# Substitutions in a minibinder against an HK97 gp10 family phage protein

The target, an HK97 gp10 family phage protein from Microbacteriaceae, or possibly one domain of it: MGVRADVQMTVKFGDVMESILAGTVQGMNQAGELLLAKTQEQVPMDEGTLASSGTVVQAKTIGDPVQVVYDTPYAARLHEHPEYNFSTDSNPGAKGKYVEDPAVENRKAMGDVIRSSAQRGQISG

The starting binder, of 63 residues: QLKKYKKAFKLFLKRYKKAKKKKPKNDFFEYDKKTGVVEIPGDSPGNLLTIIEALKKKIKKLQ

The two are predicted to dock like this:
Amino acid sequence: MGVRADVQMTVKFGDVMESILAGTVQGMNQAGELLLAKTQEQVPMDEGTLASSGTVVQAKTIGDPVQVVYDTPYAARLHEHPEYNFSTDSNPGAKGKYVEDPAVENRKAMGDVIRSSAQRGQISG
Amino acid sequence: QLKKYKKAFKLFLKRYKKAKKKKPKNDFFEYDKKTGVVEIPGDSPGNLLTIIEALKKKIKKLQ
Repeated sequence: MGVRADVQMTVKFGDVMESILAGTVQGMNQAGELLLAKTQEQVPMDEGTLASSGTVVQAKTIGDPVQVVYDTPYAARLHEHPEYNFSTDSNPGAKGKYVEDPAVENRKAMGDVIRSSAQRGQISG
Repeated sequence: QLKKYKKAFKLFLKRYKKAKKKKPKNDFFEYDKKTGVVEIPGDSPGNLLTIIEALKKKIKKLQ
């Protein structure tokens, strides 16, 4: 997966905008970590490989997306079949849509983290 | 420095308007069913607006 970026924006204004962009990037990474933590409340845990595969791919620049990923061969299948019967023995919240639903449910909190971090960058710079 | 911040503001505002025209379901993230990945791109409408608001405050402080 390539970097999703407008590199021209980051290069052209990086010196002037450095603290604002760094704050925004930090906020993006924190939002990804928040999302990952929320997905852990819903990810099926009967086989520990799925739950342990969850990771945040952090952004280094504003041109890099943050990615929240569960990287096993069957992660997408379980995610897209919420009608399956998921055992709740190990995780009471186990269900399908364990990435998408937490992202939607926590959209405001994720946005608030980004805005707060960007504001700290604006003040610092 | 003020001139550079104003130029950046105009560029980010143009990008924000373009991103909003795509009418994304969510201002901050994208979900891909094929890969199961949630992405938070730096040029999402919410992130662009966040940057724009930070720029406005910086410009006001420097005037």

The site was largely helical and hydrophobic. The binder's first helix lay against the target's Phe13, Val16 and Met17, and its second against Ile20, Leu21, Ile114 and Gln122. Between these helices, a binder loop reached the target helix bearing Arg107, and the binder's second strand paired with the target strand running from Val66 to Val69.

All structures and changes in binding described here were computed, and none was confirmed by measurement. Each mutant was compared with the parent, the best design up to that point.

## Glutamate in place of Lys34

With glutamate in place of Lys34, predicted affinity was conserved. Both side chains only grazed the target's Ala76 from a binder loop, so the charge reversal presumably had little to act on. The starting design remained the parent.

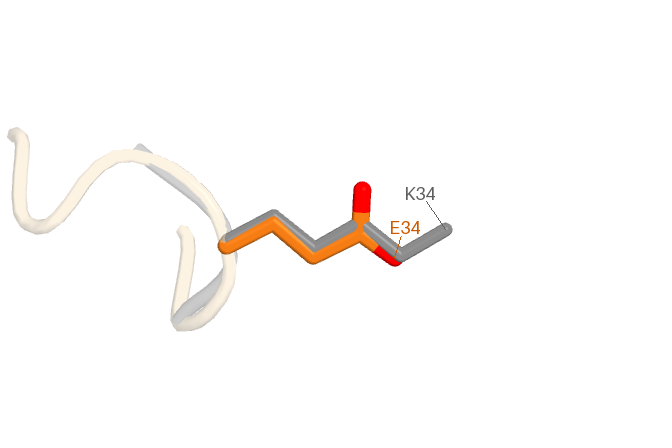
Glutamate in place of Lys34, with no target residue near enough to draw; in all close-ups the old side chain is gray, the new one orange and target residues blue. Each close-up shows one of several predicted models, with close polar atoms joined by dashes; the text counts only contacts that most of the models share.

## Glutamine in place of Glu39

Glutamine in place of Glu39 conferred no appreciable change in modelled binding. On the binder's second strand, glutamate had rested against the target's Pro65 and Gln67 and hydrogen-bonded to the latter. Glutamine kept only the Pro65 contact, suggesting that neither the charge nor the bond was essential. The parent was unchanged.

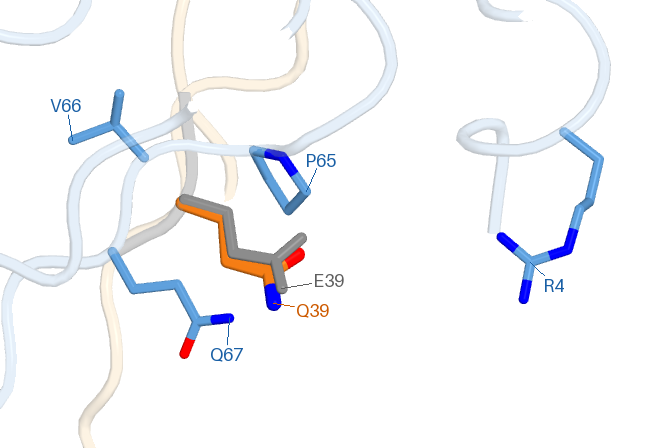
Glutamine in place of Glu39, with the target's Arg4, Pro65, Val66 and Gln67.

## Glutamate in place of Lys7

In the mutant with glutamate in place of Lys7, predicted recognition of the target was intact. This first-helix lysine had lain against the target's Phe13, close to the like charge of Lys12. Glutamate preserved the ring contact and removed the apparent repulsion, but brought no clear benefit and was not retained.

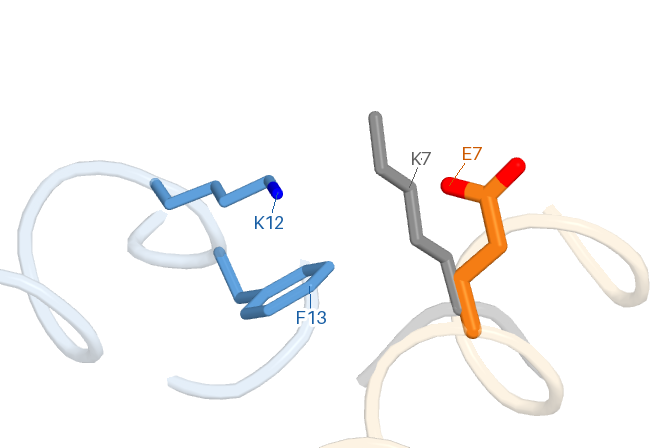
Glutamate in place of Lys7, with the target's Lys12 and Phe13.

## Histidine in place of Glu39

Computed affinity held steady with histidine in place of Glu39. Histidine touched the target's Gln67 but gave up the hydrogen bond and the Pro65 contact. Together with the glutamine mutant, this suggested a position tolerant of different polar side chains. Glu39 stayed.

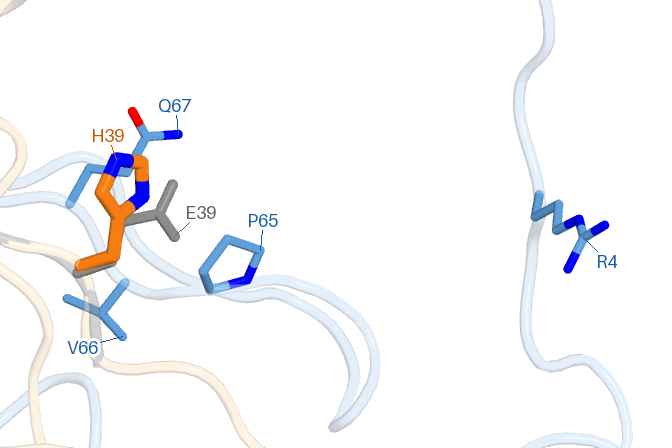
Histidine in place of Glu39, with the target's Arg4, Pro65, Val66 and Gln67.

## Threonine in place of Lys57

The mutant with threonine in place of Lys57 was predicted to bind much as the parent did. Threonine maintained the second helix's contact with the target's Gln122 and added a hydrogen bond to Gln119, while binder Tyr5 lost its bond to the backbone of target Val16. These changes may have offset each other, and the substitution was set aside.

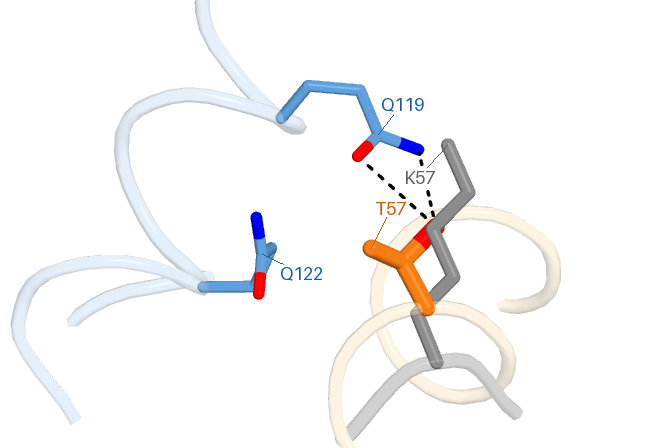
Threonine in place of Lys57, with the target's Gln119 and Gln122.

## Glycine in place of Asp43

Glycine in place of Asp43 greatly improved predicted affinity. The aspartate, in the loop after the second strand, had only brushed the target's Arg4, and glycine made no lasting contact. Elsewhere, the target's Met110 exchanged binder Ile40 for Phe28 as its partner.

Local contacts did not explain the gain. Glycine permits backbone angles that other residues disfavor, and may have let the loop and its neighboring elements settle more comfortably. This mutant became the parent.

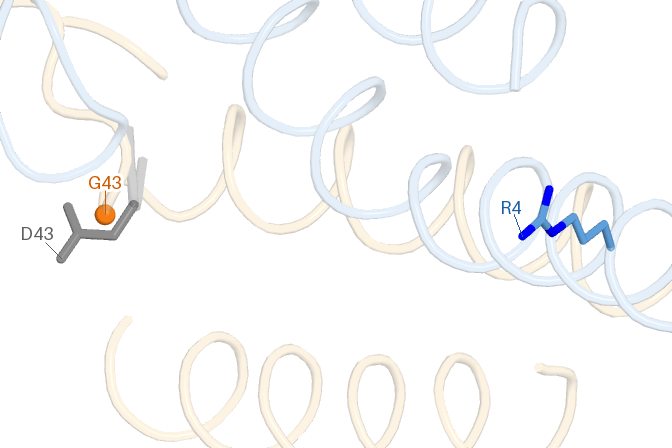
Glycine in place of Asp43, with the target's Arg4.

## Lysine in place of Val37

Against the new parent, lysine in place of Val37 conferred greatly diminished binding in the model. Valine, on the second strand, had touched the target's Gln67 and Val69, whereas lysine reached only Val69. Farther away, binder Phe28 lost the target's Arg107 and Met110. The penalty may have reflected this wider rearrangement more than the local loss. Val37 was kept.

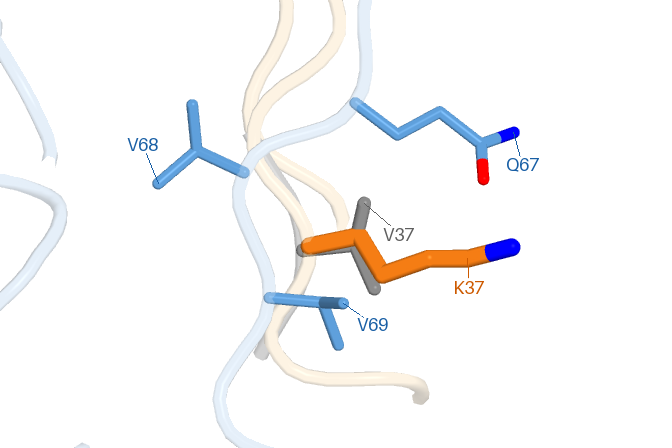
Lysine in place of Val37, with the target's Gln67, Val68 and Val69.

## Glutamine in place of Leu55

With glutamine in place of Leu55, predicted recognition was much poorer. Leucine had extended from the second helix onto the target's Met17 and Ile20. Glutamine retained only Met17, and binder Phe28 parted from target Met110. An amide is costly to strip of water, which probably made it a poor match for this hydrophobic patch. The mutant was discarded.

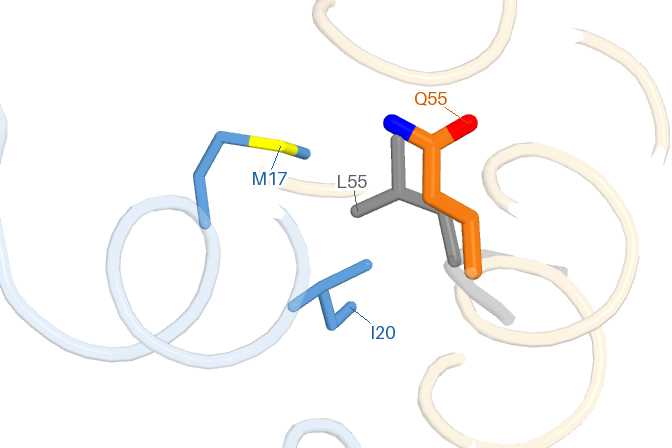
Glutamine in place of Leu55, with the target's Met17 and Ile20.

## Arginine in place of Lys58

Computed affinity fell steeply with arginine in place of Lys58. Lysine had lain against the target's Gln122, whereas arginine contacted Ile20 and hydrogen-bonded to Ser19. Binder Phe28 again lost target Met110. Although the charge was conserved, the bulkier group favored different partners, perhaps unsettling this end of the second helix. Lys58 remained.

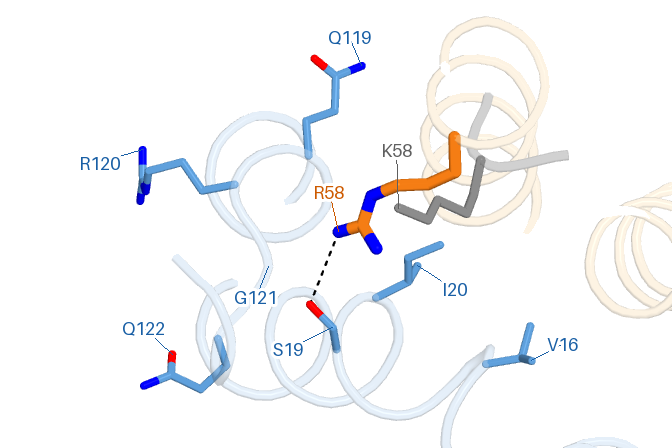
Arginine in place of Lys58, with target residues including Ser19, Ile20 and Gln122.

## Methionine in place of Phe12

The mutant with methionine in place of Phe12 was predicted to be a far weaker binder. The ring had projected from the first helix onto the target's Met17 and Leu21. Methionine touched Met9 and Met17 but missed Leu21, and binder Phe28 and Phe29 both lost target Arg107. A flexible chain apparently could not stand in for the broad, rigid ring, so Phe12 was kept.

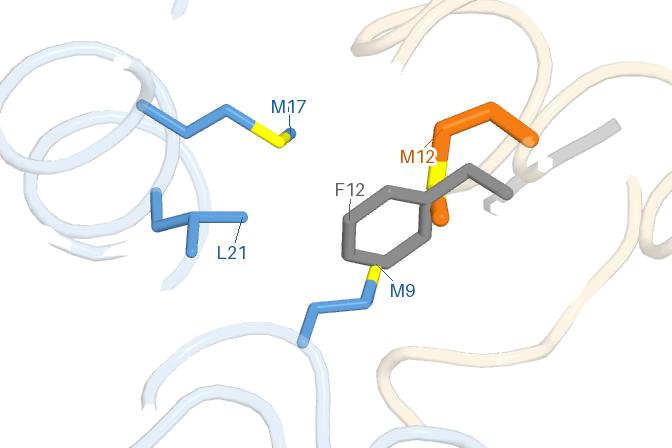
Methionine in place of Phe12, with the target's Met9, Met17 and Leu21.

## Glutamate in place of Leu55

Glutamate in place of Leu55 severely compromised predicted affinity. Like glutamine, it touched the target's Met17 but not Ile20. Here no other contact was lost, which pointed to the cost of placing a carboxylate against a nonpolar surface. The parent stood.

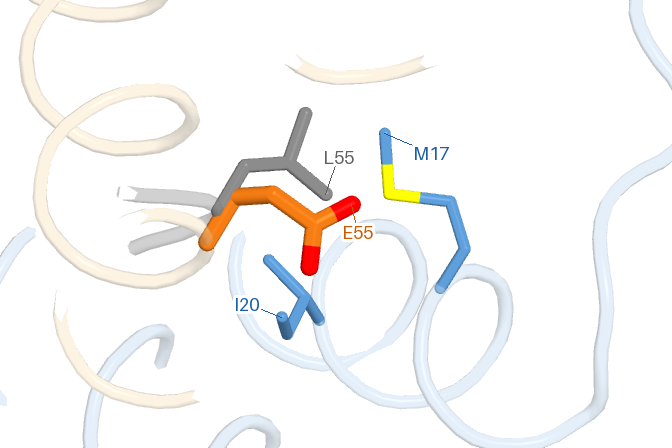
Glutamate in place of Leu55, with the target's Met17 and Ile20.

## Isoleucine in place of Leu55

Isoleucine in place of Leu55 left modelled binding essentially unchanged. It too kept the target's Met17 and lost Ile20, while binder Ala54 gained target Ala118. Since all three replacements lost Ile20, polarity was the likelier reason for the penalties with glutamine and glutamate. Isoleucine offered no advantage and was not adopted.

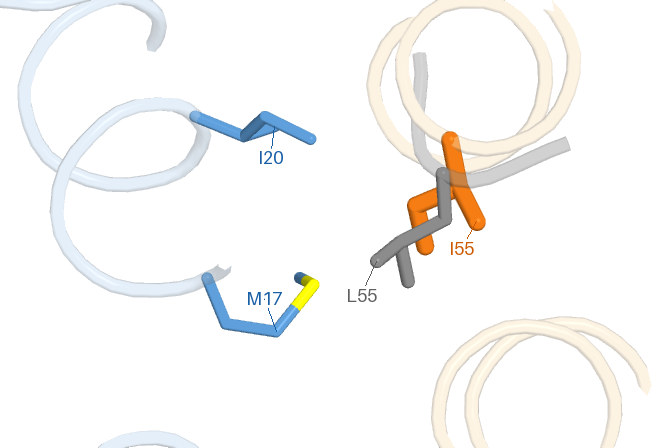
Isoleucine in place of Leu55, with the target's Met17 and Ile20.

## Isoleucine in place of Val38

With isoleucine in place of Val38, predicted recognition was poorer. Both residues contacted the target's Leu35 and Val99 and formed the backbone hydrogen bond to Val68. However, binder Glu39 lost its packing with target Gln67, and Phe28 and Phe29 lost Met110 and Arg107, respectively. The extra carbon may have crowded a space already filled by valine, which was retained.

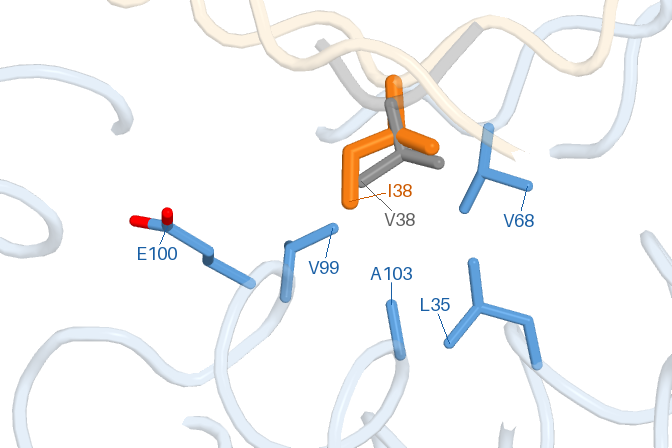
Isoleucine in place of Val38, with target residues including Leu35, Val68 and Val99.

## Glutamate in place of Lys7, with Gly43 present

Computed affinity rose when glutamate in place of Lys7 was introduced into the Gly43 parent. Here the lysine had no persistent target contact, and glutamate merely skimmed the target's Phe13. Binder Lys58 gained a hydrogen bond to the backbone of target Gln122.

These contacts explained little. Reducing the positive charge of a lysine-rich helix might have helped, but the same substitution had been neutral earlier, so any benefit depended on context. The mutant carrying Glu7 and Gly43 became the parent.

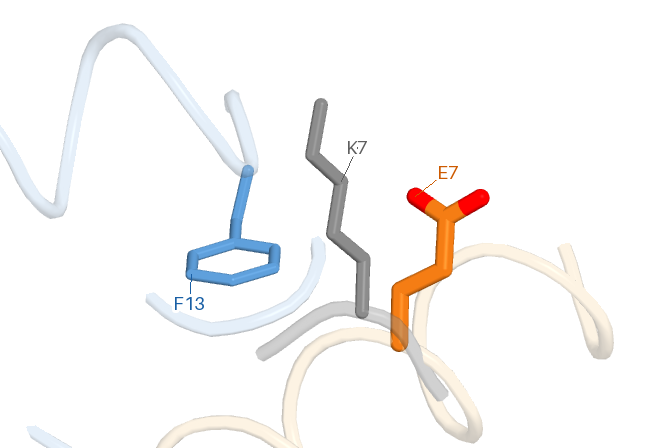
Glutamate in place of Lys7 in the Gly43 background, with the target's Phe13.

## Lysine in place of Val37, with Glu7 present

In this background, the mutant with lysine in place of Val37 was predicted to bind about as well as its parent. Lysine again kept the target's Val69 and lost Gln67, but binder Phe28 now held its contacts. The Gln67 contact alone was therefore unlikely to explain the earlier penalty. Val37 stayed.

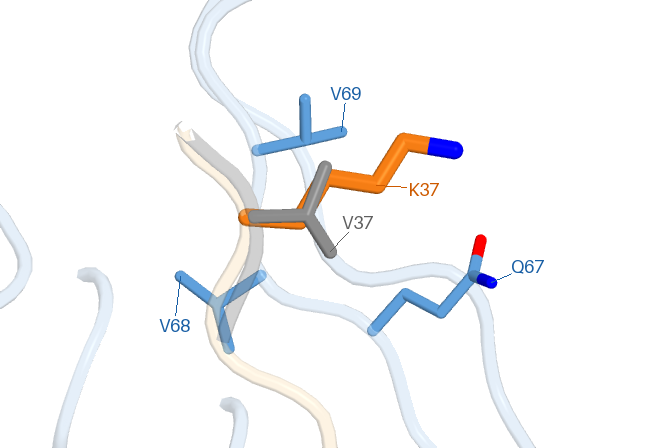
Lysine in place of Val37 in the Glu7 background, with the target's Gln67, Val68 and Val69.

## Asparagine in place of Gln1

Asparagine in place of Gln1 sharply reduced predicted affinity. The terminal glutamine had made no stable contact, whereas asparagine touched the target's Val16. Meanwhile, binder Phe28 lost target Arg107 and Met110, and binder Lys57 lost target Gln119. Local chemistry offered no clear reason for so large an effect. The substitution was dropped.

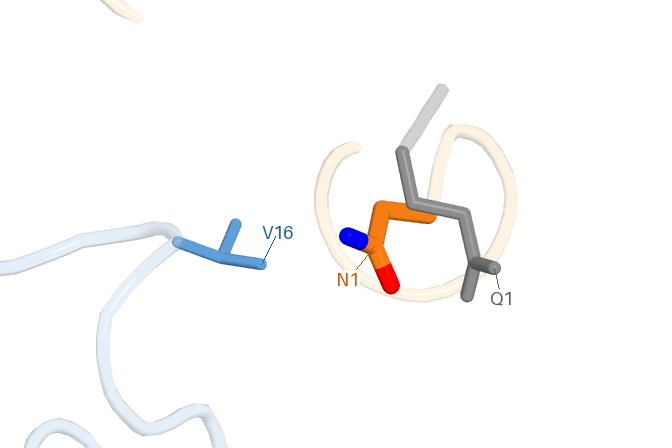
Asparagine in place of Gln1, with the target's Val16.

## Leucine in place of Lys4

Leucine in place of Lys4 conferred much weaker modelled binding. Both side chains lay against the target's Val16 from the first helix, so added hydrophobicity brought no new partner. Binder Asp27 lost its salt bridge to target Arg107, and Phe28 lost Arg107 and Met110. Why the distant loop responded was unclear. Lys4 was kept.

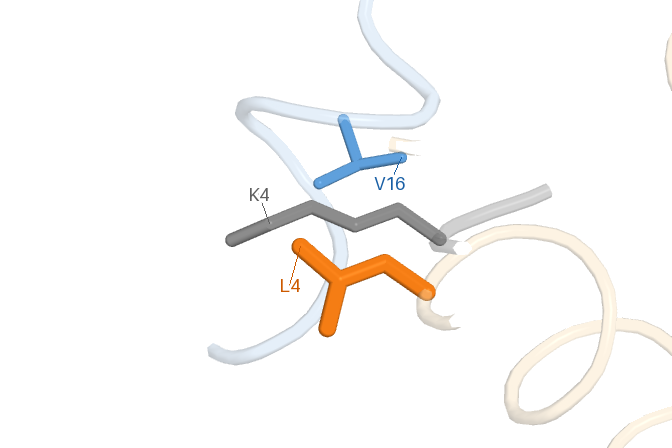
Leucine in place of Lys4, with the target's Val16.

## Valine in place of Asn47

With valine in place of Asn47, predicted recognition was poorer. Asparagine, early in the second helix, had contacted the target's Ile114. Valine touched Met28 instead, while binder Ile40 lost that methionine and Phe28 lost target Met110. The branched side chain may have disturbed existing packing more than it added to it. The parent was retained.

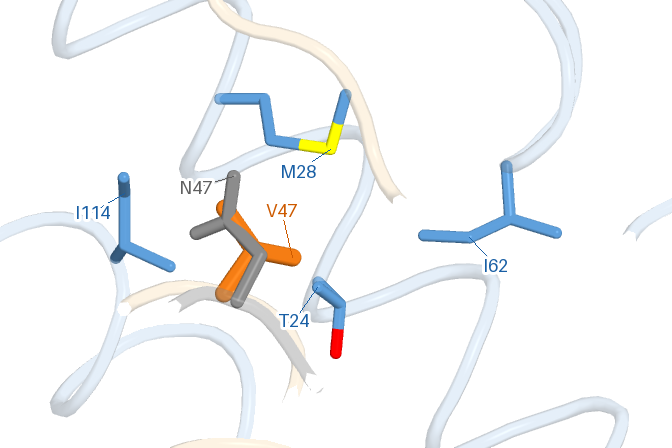
Valine in place of Asn47, with the target's Thr24, Met28, Ile62 and Ile114.

## Aspartate in place of Asn47

Computed affinity dropped sharply with aspartate in place of Asn47. Aspartate gave up the target's Ile114 and formed a salt bridge with Arg115, but the binder shifted on the target, and its Lys4 and Tyr5 left target Val16. The new ion pair apparently could not compensate for the displacement. Asn47 remained.

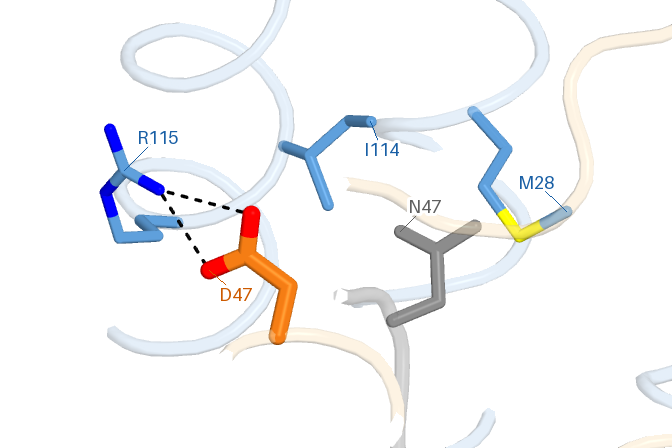
Aspartate in place of Asn47, with the target's Met28, Ile114 and Arg115.

## The final design and what the target favors

The best design carried glutamate in place of Lys7 and glycine in place of Asp43. Its interface was modelled with confidence, and it was predicted to bind far better than the starting design.

Its sequence: QLKKYKEAFKLFLKRYKKAKKKKPKNDFFEYDKKTGVVEIPGGSPGNLLTIIEALKKKIKKLQ

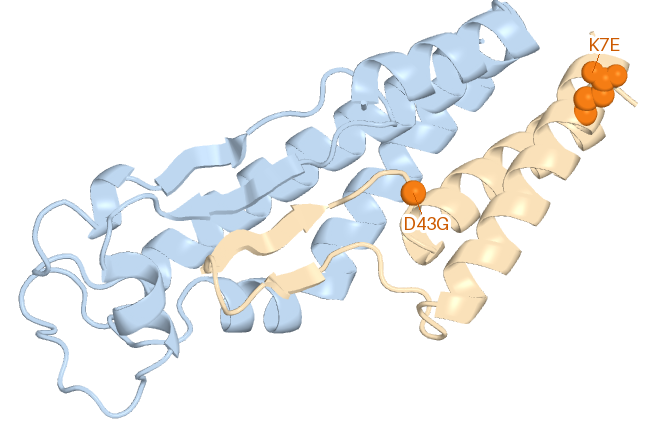
The final complex, with the target pale blue, the binder pale orange and the substituted positions 7 and 43 as orange spheres.

The predictions favored hydrophobic side chains of the right shape at the center of the interface: phenylalanine at binder position 12 against the target's Met17 and Leu21, leucine or isoleucine at 55 against Met17, and valine at 38 against Leu35 and Val99. Binder Val38 and Ile40 also supplied backbone pairing with the target strand.

Binder Phe28 lay against the target's Arg107, Met110 and Ile114, and Tyr31 hydrogen-bonded to His79 and Glu80. Neither was substituted, so their importance was only inferred, but loss of the contact between Phe28 and Met110 accompanied most predicted declines.

Away from the center, the predictions favored glycine at binder position 43 and, alongside it, glutamate at 7. They preferred asparagine at 47 and lysine at 4 and 58 to the alternatives tried. Positions 34, 39 and 57 accepted other polar residues in the starting design, while tolerance of lysine at 37 depended on the background.

The changes to avoid, by these predictions, were polar groups at 55, extra bulk at 38, loss of the ring at 12, and new hydrogen bonds or salt bridges gained at the expense of existing packing. Even the terminal Gln1 could not be assumed free to vary.